Designing a nanobody against a Rieske-type ferredoxin subunit

A surface that mixes charged side chains, hydrophobic ones and exposed backbone poses a chemical problem: a binder must cover the greasy parts while giving polar groups partners to replace the water they lose. The site here, built from loops and strands, belongs to a nitrite reductase/ring-hydroxylating ferredoxin subunit from Krasilnikovia cinnamomea, and the binder is a nanobody. Every structure and binding effect described is predicted by computation, not measured.

Target sequence: MLGACSDGDLDADPTETAPSVTDPPAPVATSERPPTPLTTTDEVPVGGGVVVADVLVVQPTAGRFHAFSAVCPHQGGPVRPPINGMMTCSWHNSRFRDGDGTLLSGPARTGLRRIPLRIDGKKILMP

Starting nanobody: EVQLVESGGGLVQAGGSLRLSCVASGIDIGDSLMAWYRQPPGNERDWVATIGVYSTGYADSVKGRFTVSRDNAKNTLYLQMNSLEPEDTATYYCWDWDRDIWGQGTLVTVSS

Here is the predicted structure of the unmutated complex.
Amino acid sequence: MLGACSDGDLDADPTETAPSVTDPPAPVATSERPPTPLTTTDEVPVGGGVVVADVLVVQPTAGRFHAFSAVCPHQGGPVRPPINGMMTCSWHNSRFRDGDGTLLSGPARTGLRRIPLRIDGKKILMP
Amino acid sequence: EVQLVESGGGLVQAGGSLRLSCVASGIDIGDSLMAWYRQPPGNERDWVATIGVYSTGYADSVKGRFTVSRDNAKNTLYLQMNSLEPEDTATYYCWDWDRDIWGQGTLVTVSS
């Protein structure tokens, strides 16, 4: 169930949802910040995740995607995709909640850094 | 003062190989999300590869042929390109995603 009961909603920040269909298109490519592909929605298991270029992309419930830095805030170890709702660092077993990256246990002192996503059809991108 | 500088481009026959380098100065790229993009003549920039500290990602069109790597002691990002095809002809750019800094590009021409 949820950590600290109550009003911390399972998804705490709806303003971080994917951009609406009215978002402006990417500008001309010569000097702009292009969206960077990570993976596709089909490749991210429900209840699981994938790691691409140290970005951990997860799907805690069907159709709901989040991304985090896969670099543990403790000493920089690699964080594995979630099992049973928890992402775990390989070095010292710090554990983080898959829905929001909050610290659950271990020697880390903070949660994982959230990485922004944009979903375009089946493509999952960093803006 | 802060720059990314690509080199290693040139003319190569199809099936050949090249290694591109991207040397950073004025910043340390050792923990940055870095990327290679390419711009074919008359087209938009296309993503090629991304590299973090532990892992990478590749465009489907280059998977198995291109390898991104870095040498932190030299503050340099590499792109090893094997089995080159004419469709790989483009100007190749390195990009520090975290800092939003681009190099000036190096031209690769693959002849058939």

Residues are numbered sequentially along each chain, not by an antibody scheme. All edits are to the nanobody, and each variant is compared with the working design, the highest-ranked so far.

1. In CDR3, Asp100 lies against the target's Arg33 and forms a salt bridge with it. What does D100E do? The variant ranks far worse, with no reliable placement on the target. Glutamate keeps the charge but adds a methylene, so the bridge may depend on aspartate's shorter reach.

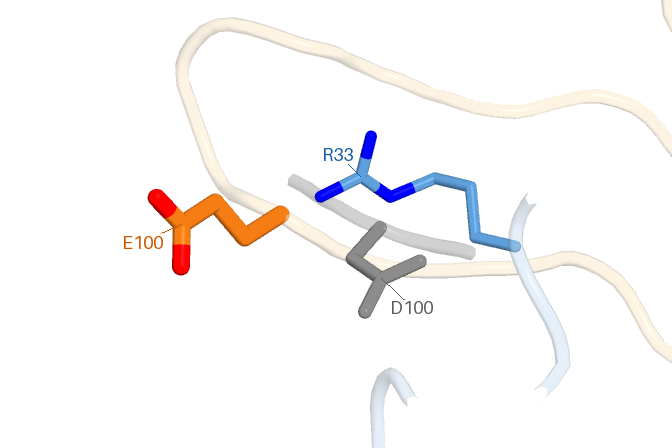
D100E beside the target's Arg33, with the old side chain gray, the new one orange and target residues blue. Each close-up shows one of several predicted models, with close polar atoms joined by dashes; some don't hold up in repeat predictions, and the text doesn't count them.

2. Trp97, also in CDR3, rests against the target's Arg33 and Met126, and its backbone hydrogen-bonds to Arg33. How does W97Y fare? It is computed to be highly unfavorable, and no dependable complex emerges. The smaller ring may cover too little of this patch for the starting design to hold its position.

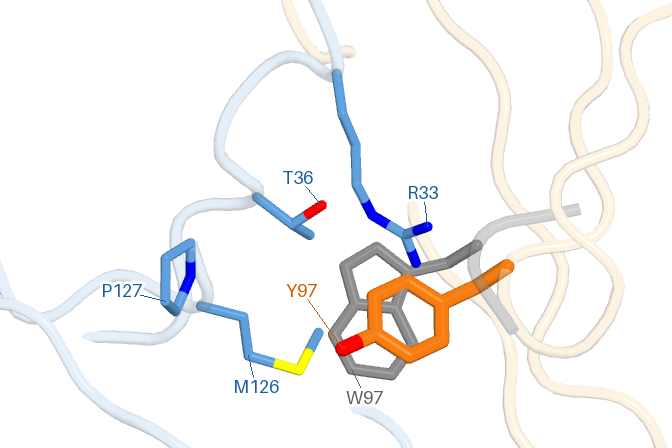
W97Y with the target's Arg33, Met126 and Pro127.

3. In CDR2, Gly52 grazes the target's Ala53 and Asp54, Val53 hydrogen-bonds to that aspartate through its backbone, and Ser55 hydrogen-bonds to both target residues. What follows from G52S, V53Y and S55L, together with D100K at the Arg33 bridge? Predicted binding is far worse, with no trustworthy pose. Leucine lacks serine's hydroxyl and lysine could repel Arg33, but the individual effects cannot be separated.

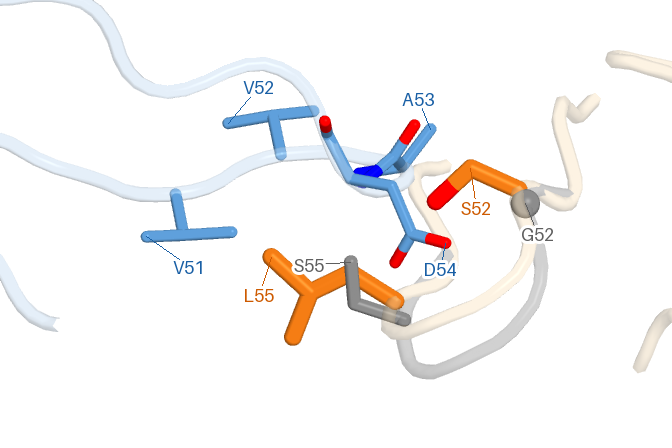
S55L and G52S near the target's Ala53 and Asp54, overlaid on the earlier pose.

4. Trp95 in CDR3 leans on the target's Arg33 and Pro34. What if W95D accompanies G52Y, V53T and S55L in the CDR2 segment facing the target's Asp54? This variant ranks far worse and cannot be positioned with confidence. Lost aromatic surface, a lost hydroxyl and crowding at position 52 are all possible causes.

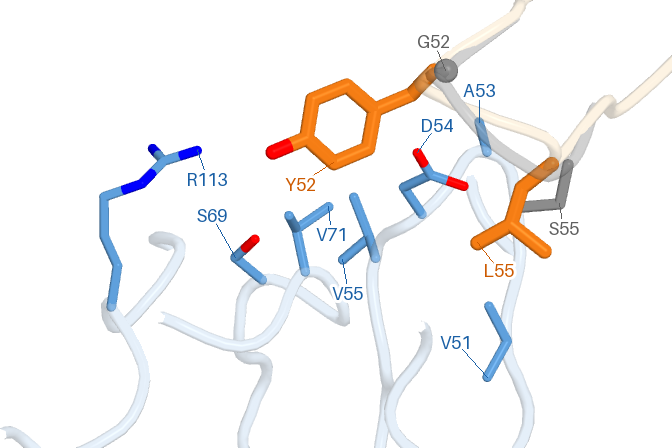
S55L and G52Y near the target's Ala53, Asp54 and Val55, overlaid on the earlier pose.

5. Asp31 in CDR1 has no lasting target contact, Thr56 and Gly57 in CDR2 skim the target's Val52 and Ala53, and Trp97 meets its Arg33 and Met126. How do D31F, T56A, G57S and W97Y fare together? They are predicted to stabilize the complex, and the variant becomes the working design. Phe31 brushes the target's Val71 and Gly76, Ala56 and Ser57 remain peripheral, and Tyr97 keeps only the Met126 contact. The nanobody's Val53 now reaches Val71 and its Tyr37 hydrogen-bonds to the backbone of Pro34, while Trp95 loses Pro34. Since W97Y alone ranks far worse, the other edits presumably compensate, though none can be singled out.

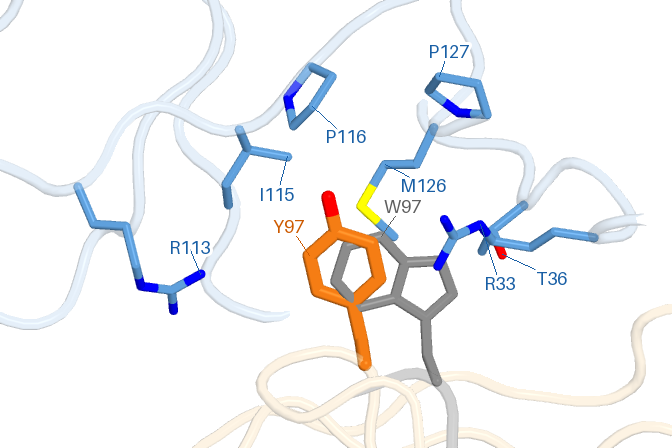
W97Y with the target's Arg33, Ile115, Pro116 and Met126.

6. Phe31 brushes the target's Val71 and Gly76, and Leu33 in CDR1 touches its Val55 and Met126. In CDR2, Val53 meets Val71, while Tyr54 lies along Asp54, Gly77 and Pro78 and hydrogen-bonds to Gly76. What comes of F31Q, L33F, V53R and Y54K? The set is computed to be very unfavorable, leaving the binding mode unresolved. Flexible, charged side chains may suit this valine, glycine and proline surface poorly, although no edit is tested alone.

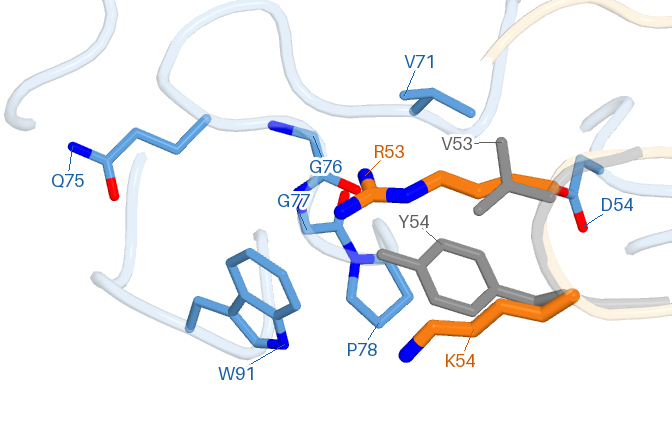
Y54K and V53R near the target's Asp54, Val71 and Pro78, overlaid on the earlier pose.

7. Leu33 makes only nonpolar contacts, with the target's Val55 and Met126. What is the effect of L33Y? The variant is predicted to bind better and becomes the working design. Tyr33 lies against the target's Asp54 and Val55 and hydrogen-bonds to Ser69 and the Asp54 backbone. Tyrosine probably suits this spot because it combines a nonpolar ring with a hydroxyl for nearby polar groups. The gain comes despite the nanobody's Tyr54 losing touch with Gly77 and its Ser55 losing the hydrogen bond to Ala53.

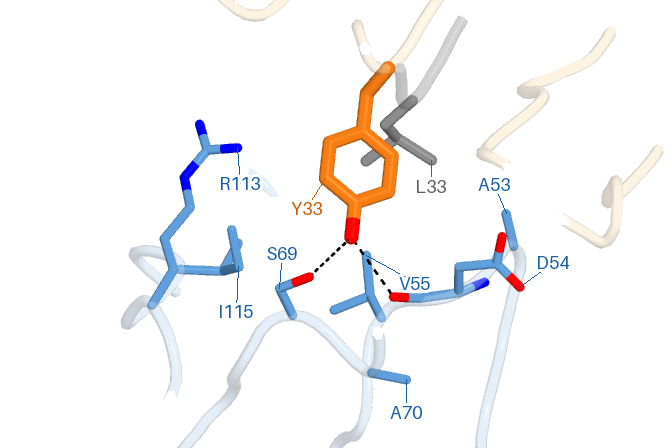
L33Y with the target's Asp54, Val55 and Ser69.

8. The nanobody's Tyr54 contacts the target's Asp54 and Pro78, with hydrogen bonds to Asp54 and the Gly76 backbone. How does Y54F compare? It ranks worse. Phe54 keeps its backbone bond to Asp54 and also touches Gly76, Gly77 and Trp91, but the hydrogen bond to Gly76 is gone. In this design, the wider contact apparently does not repay the missing hydroxyl.

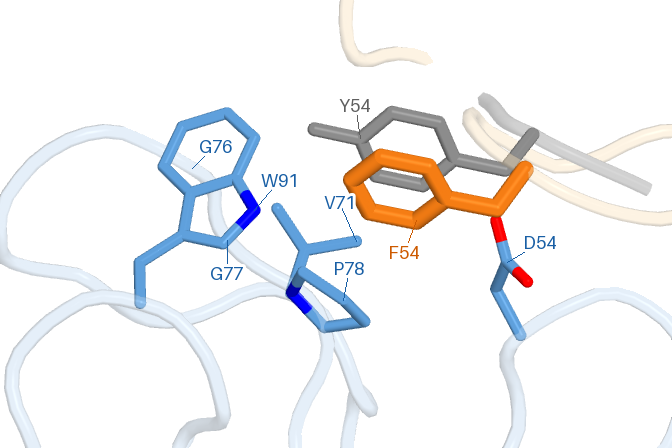
Y54F with the target's Asp54, Gly76, Pro78 and Trp91.

9. Ser57 makes only glancing contact with the target's Val52 and Ala53. What does S57N do? The ranking is essentially unchanged, and serine stays. Asn57 settles against Val52 but adds no hydrogen bond to the target, which suggests an edge position where either small polar residue serves.

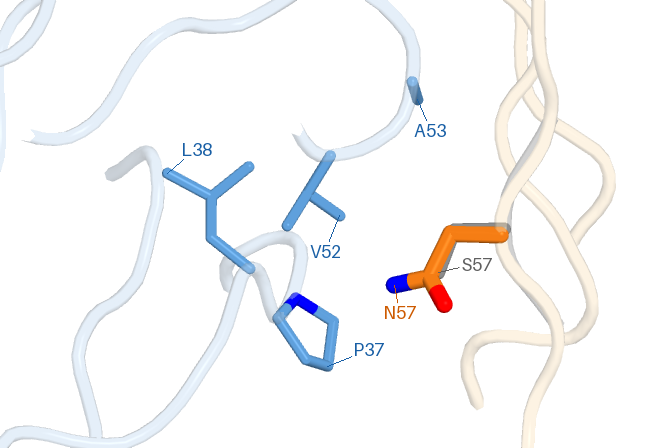
S57N with the target's Val52 and Ala53.

10. Trp95 now rests on the target's Arg33. What happens with W95L? The edit is predicted to destabilize the complex. Leu95 still touches Arg33, so the contact partner does not explain the difference. A broad aromatic face plausibly supports arginine better than a small branched side chain does.

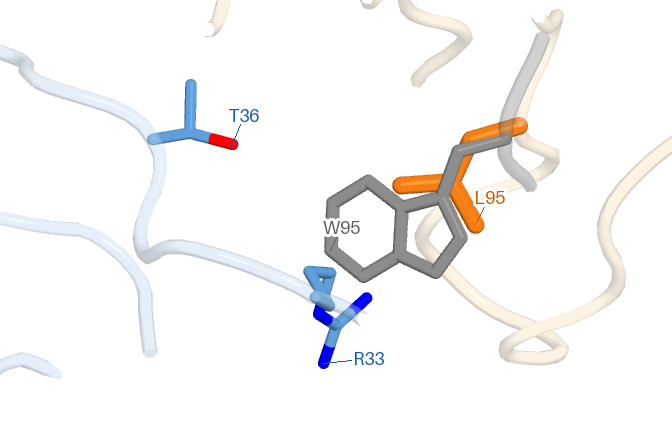
W95L with the target's Arg33 and Thr36.

11. Ala56 only just reaches the target's Ala53. How does A56M fare? Binding is predicted to be much worse. The nanobody shifts on the target, and Met56 still makes only marginal contact with Ala53. The contacts offer little explanation, though a long side chain may be hard to accommodate in the original pose.

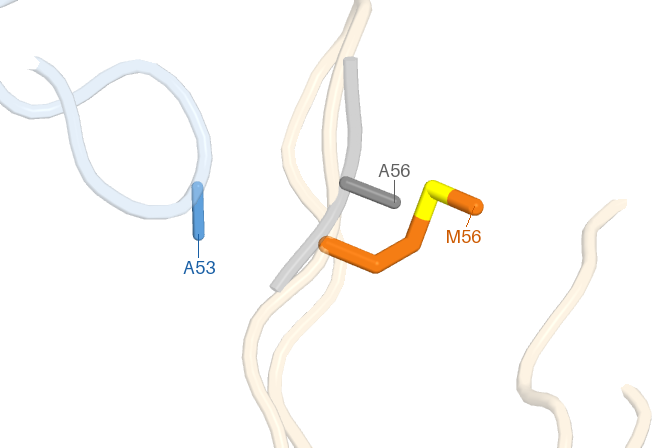
A56M beside the target's Ala53.

12. Tyr97 touches the target's Met126. What results from Y97W, which restores the starting residue? The edit is computed to be favorable and joins the working design. Trp97 contacts Arg33, Ile115, Pro116 and Met126, regains its backbone hydrogen bond to Arg33 and bonds to the backbone of Pro127. The larger indole seems to fill this mostly hydrophobic patch better, implying that variant 5 improves in spite of its tyrosine.

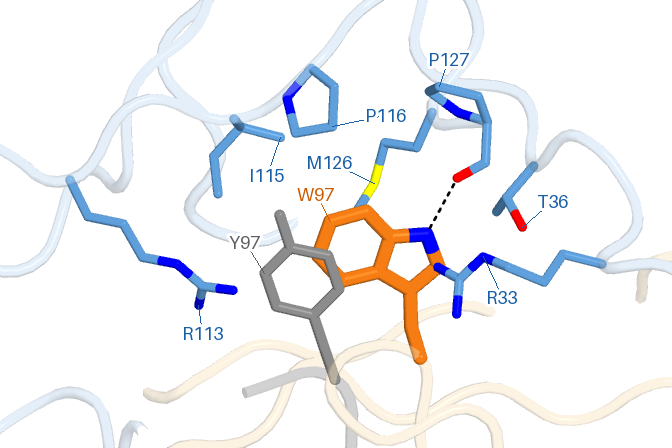
Y97W with the target's Arg33, Ile115, Pro116, Met126 and Pro127.

13. Tyr33 contacts the target's Asp54, Val55 and Met126 and hydrogen-bonds to Ser69 and the Asp54 backbone. What does Y33M do? The variant ranks far worse. Met33 keeps Val55 and Met126 but makes neither hydrogen bond, and the pose moves. The nanobody's Val53 leaves Val71, and its Ser55 loses backbone bonds with Asp54 while regaining one with Ala53. As with leucine, nonpolar contact alone appears to secure this region less well than tyrosine does.

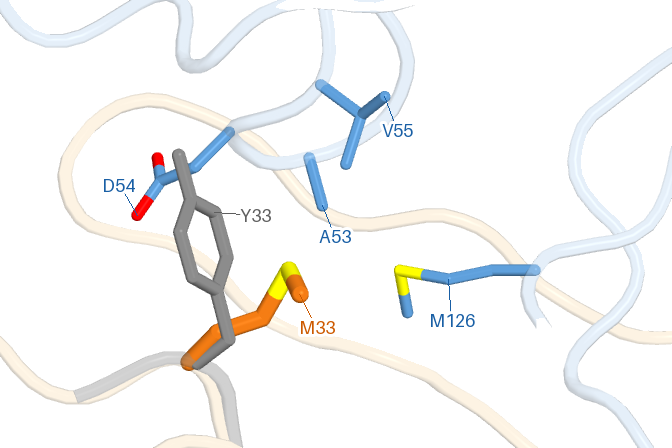
Y33M with the target's Asp54, Val55 and Met126, the earlier binder overlaid on the variant's pose.

14. Gly52 skims the target's Ala53 and Asp54, Tyr54 spans its Asp54, Gly76 and Pro78, Asp100 pairs with Arg33, and Ile101 in CDR3 has no persistent contact. How do G52F, Y54D, D100L and I101H fare? They are computed to be strongly unfavorable, and no credible pose is found. Together they add bulk at position 52, put an acid near the target's Asp54 and remove a salt bridge, any of which could contribute.

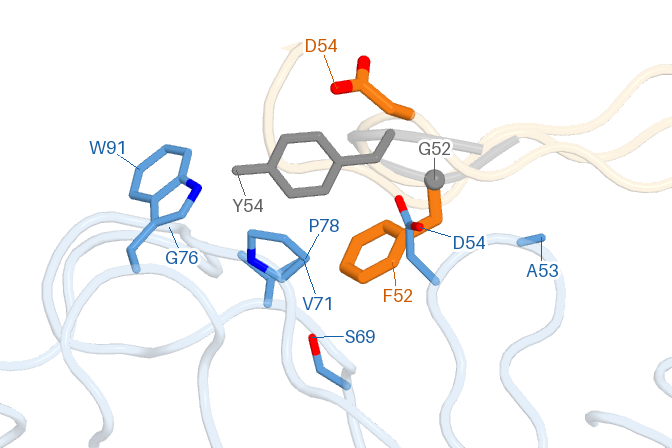
Y54D and G52F near the target's Asp54, Gly76 and Pro78, overlaid on the earlier pose.

15. In CDR3, Trp95 contacts the target's Arg33 and Pro34, Asp98 and Asp100 form salt bridges with its Arg113 and Arg33 respectively, and Arg99 has no steady partner. What follows from W95Y, D98K, R99H and D100Y? Predicted binding is far worse, and the nanobody's placement is uncertain. Removing the acids that face these arginines, and offering lysine to Arg113, is a likely cause, though the edits are not separated.

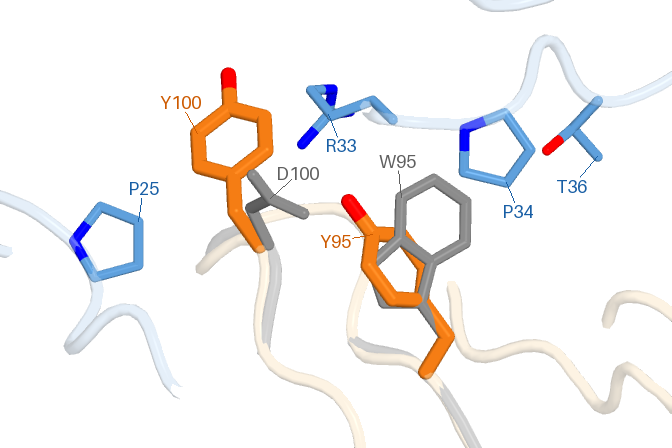
D100Y and W95Y near the target's Arg33 and Pro34, overlaid on the earlier pose.

16. Ser55 hydrogen-bonds with the target's Asp54 through both side chain and backbone. How does S55T compare? It ranks about the same and is not adopted. Thr55 reproduces those bonds, so the retained hydroxyl appears sufficient and the extra methyl tolerated.

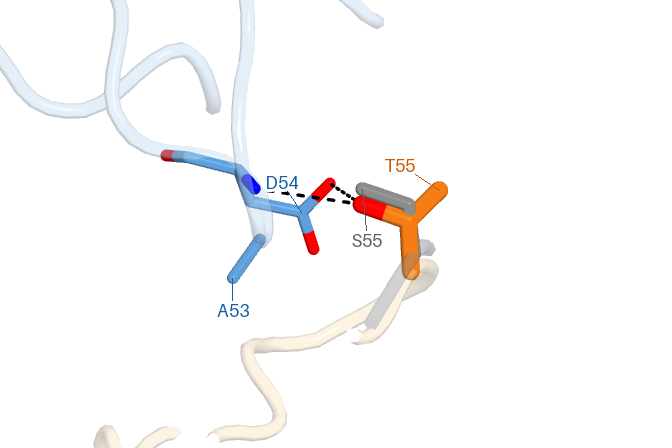
S55T with the target's Ala53 and Asp54.

17. Gly52 has only faint contact with the target's Ala53 and Asp54. What does G52S do alone? It is predicted to destabilize the complex severely, with no well-defined pose. Such faint contacts do not account for this. Glycine may permit a backbone shape or close approach that CDR2 needs, which would also fit the poor rankings of variants 3, 4 and 14.

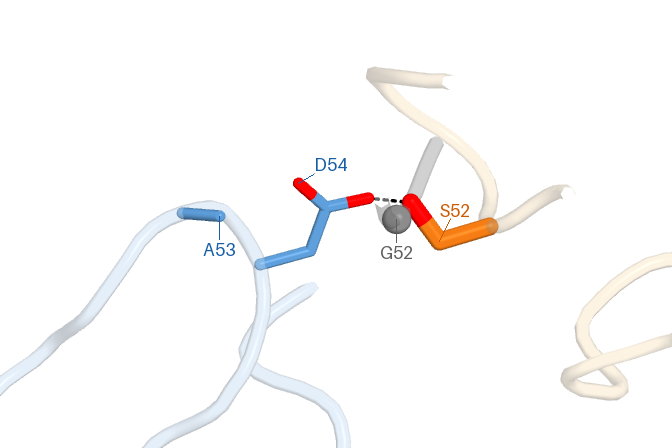
G52S with the target's Ala53 and Asp54.

18. Tyr54 contacts the target's Asp54, Gly76 and Pro78 and hydrogen-bonds to Asp54 and the Gly76 backbone. What does Y54F do now that Trp97 is present? The ranking hardly moves, and tyrosine stays. Phe54 again loses the Gly76 bond, keeps the backbone bond to Asp54 and adds contact with Gly77 and Trp91. Compared with variant 8, this suggests that the hydroxyl's value depends on the rest of the interface.

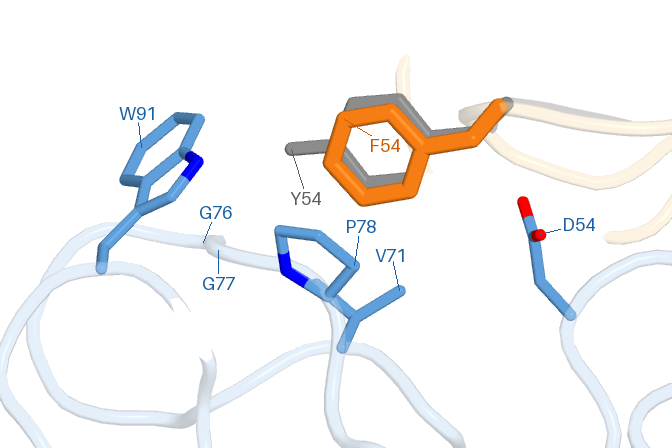
Y54F with the target's Gly76, Gly77, Pro78 and Trp91.

The best design overall is variant 12, which differs from the start by D31F, L33Y, T56A and G57S. It ranks far better than the starting nanobody, and its interface is predicted with confidence.

Final nanobody: EVQLVESGGGLVQAGGSLRLSCVASGIDIGFSYMAWYRQPPGNERDWVATIGVYSASYADSVKGRFTVSRDNAKNTLYLQMNSLEPEDTATYYCWDWDRDIWGQGTLVTVSS

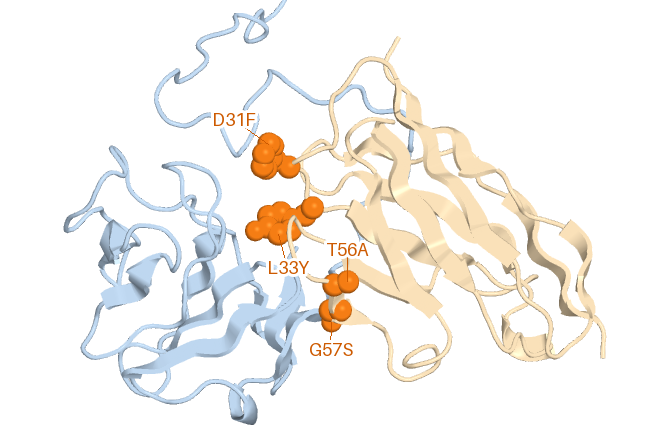
The final complex, with the target pale blue, the nanobody pale orange and side chains that differ from the start as orange spheres.

Around the target's Asp54, the predictions favor close hydrogen bonding from the nanobody: tyrosine at position 33 reaching Ser69 and the Asp54 backbone, serine or threonine at 55, and backbone bonds from residues 53 to 55. Position 54 suits an aromatic ring against Gly76 and Pro78, with tyrosine ranking at least as well as phenylalanine.

Around the target's Arg33, they favor tryptophan at 95 and 97, the latter also covering Ile115, Pro116 and Met126. Aspartate at 100 pairs with Arg33, and aspartate at 98 with Arg113, though 98 is never edited alone. The framework residues Tyr37, Trp47 and Trp102, all untested, line the target's stretch from Pro34 to Pro37.

The predictions argue against replacing Gly52, putting a long side chain at 56, using a purely nonpolar residue at 33, or shrinking either CDR3 tryptophan. Position 57 accepts serine or asparagine, but elsewhere even a conservative edit such as D100E can carry a large predicted cost.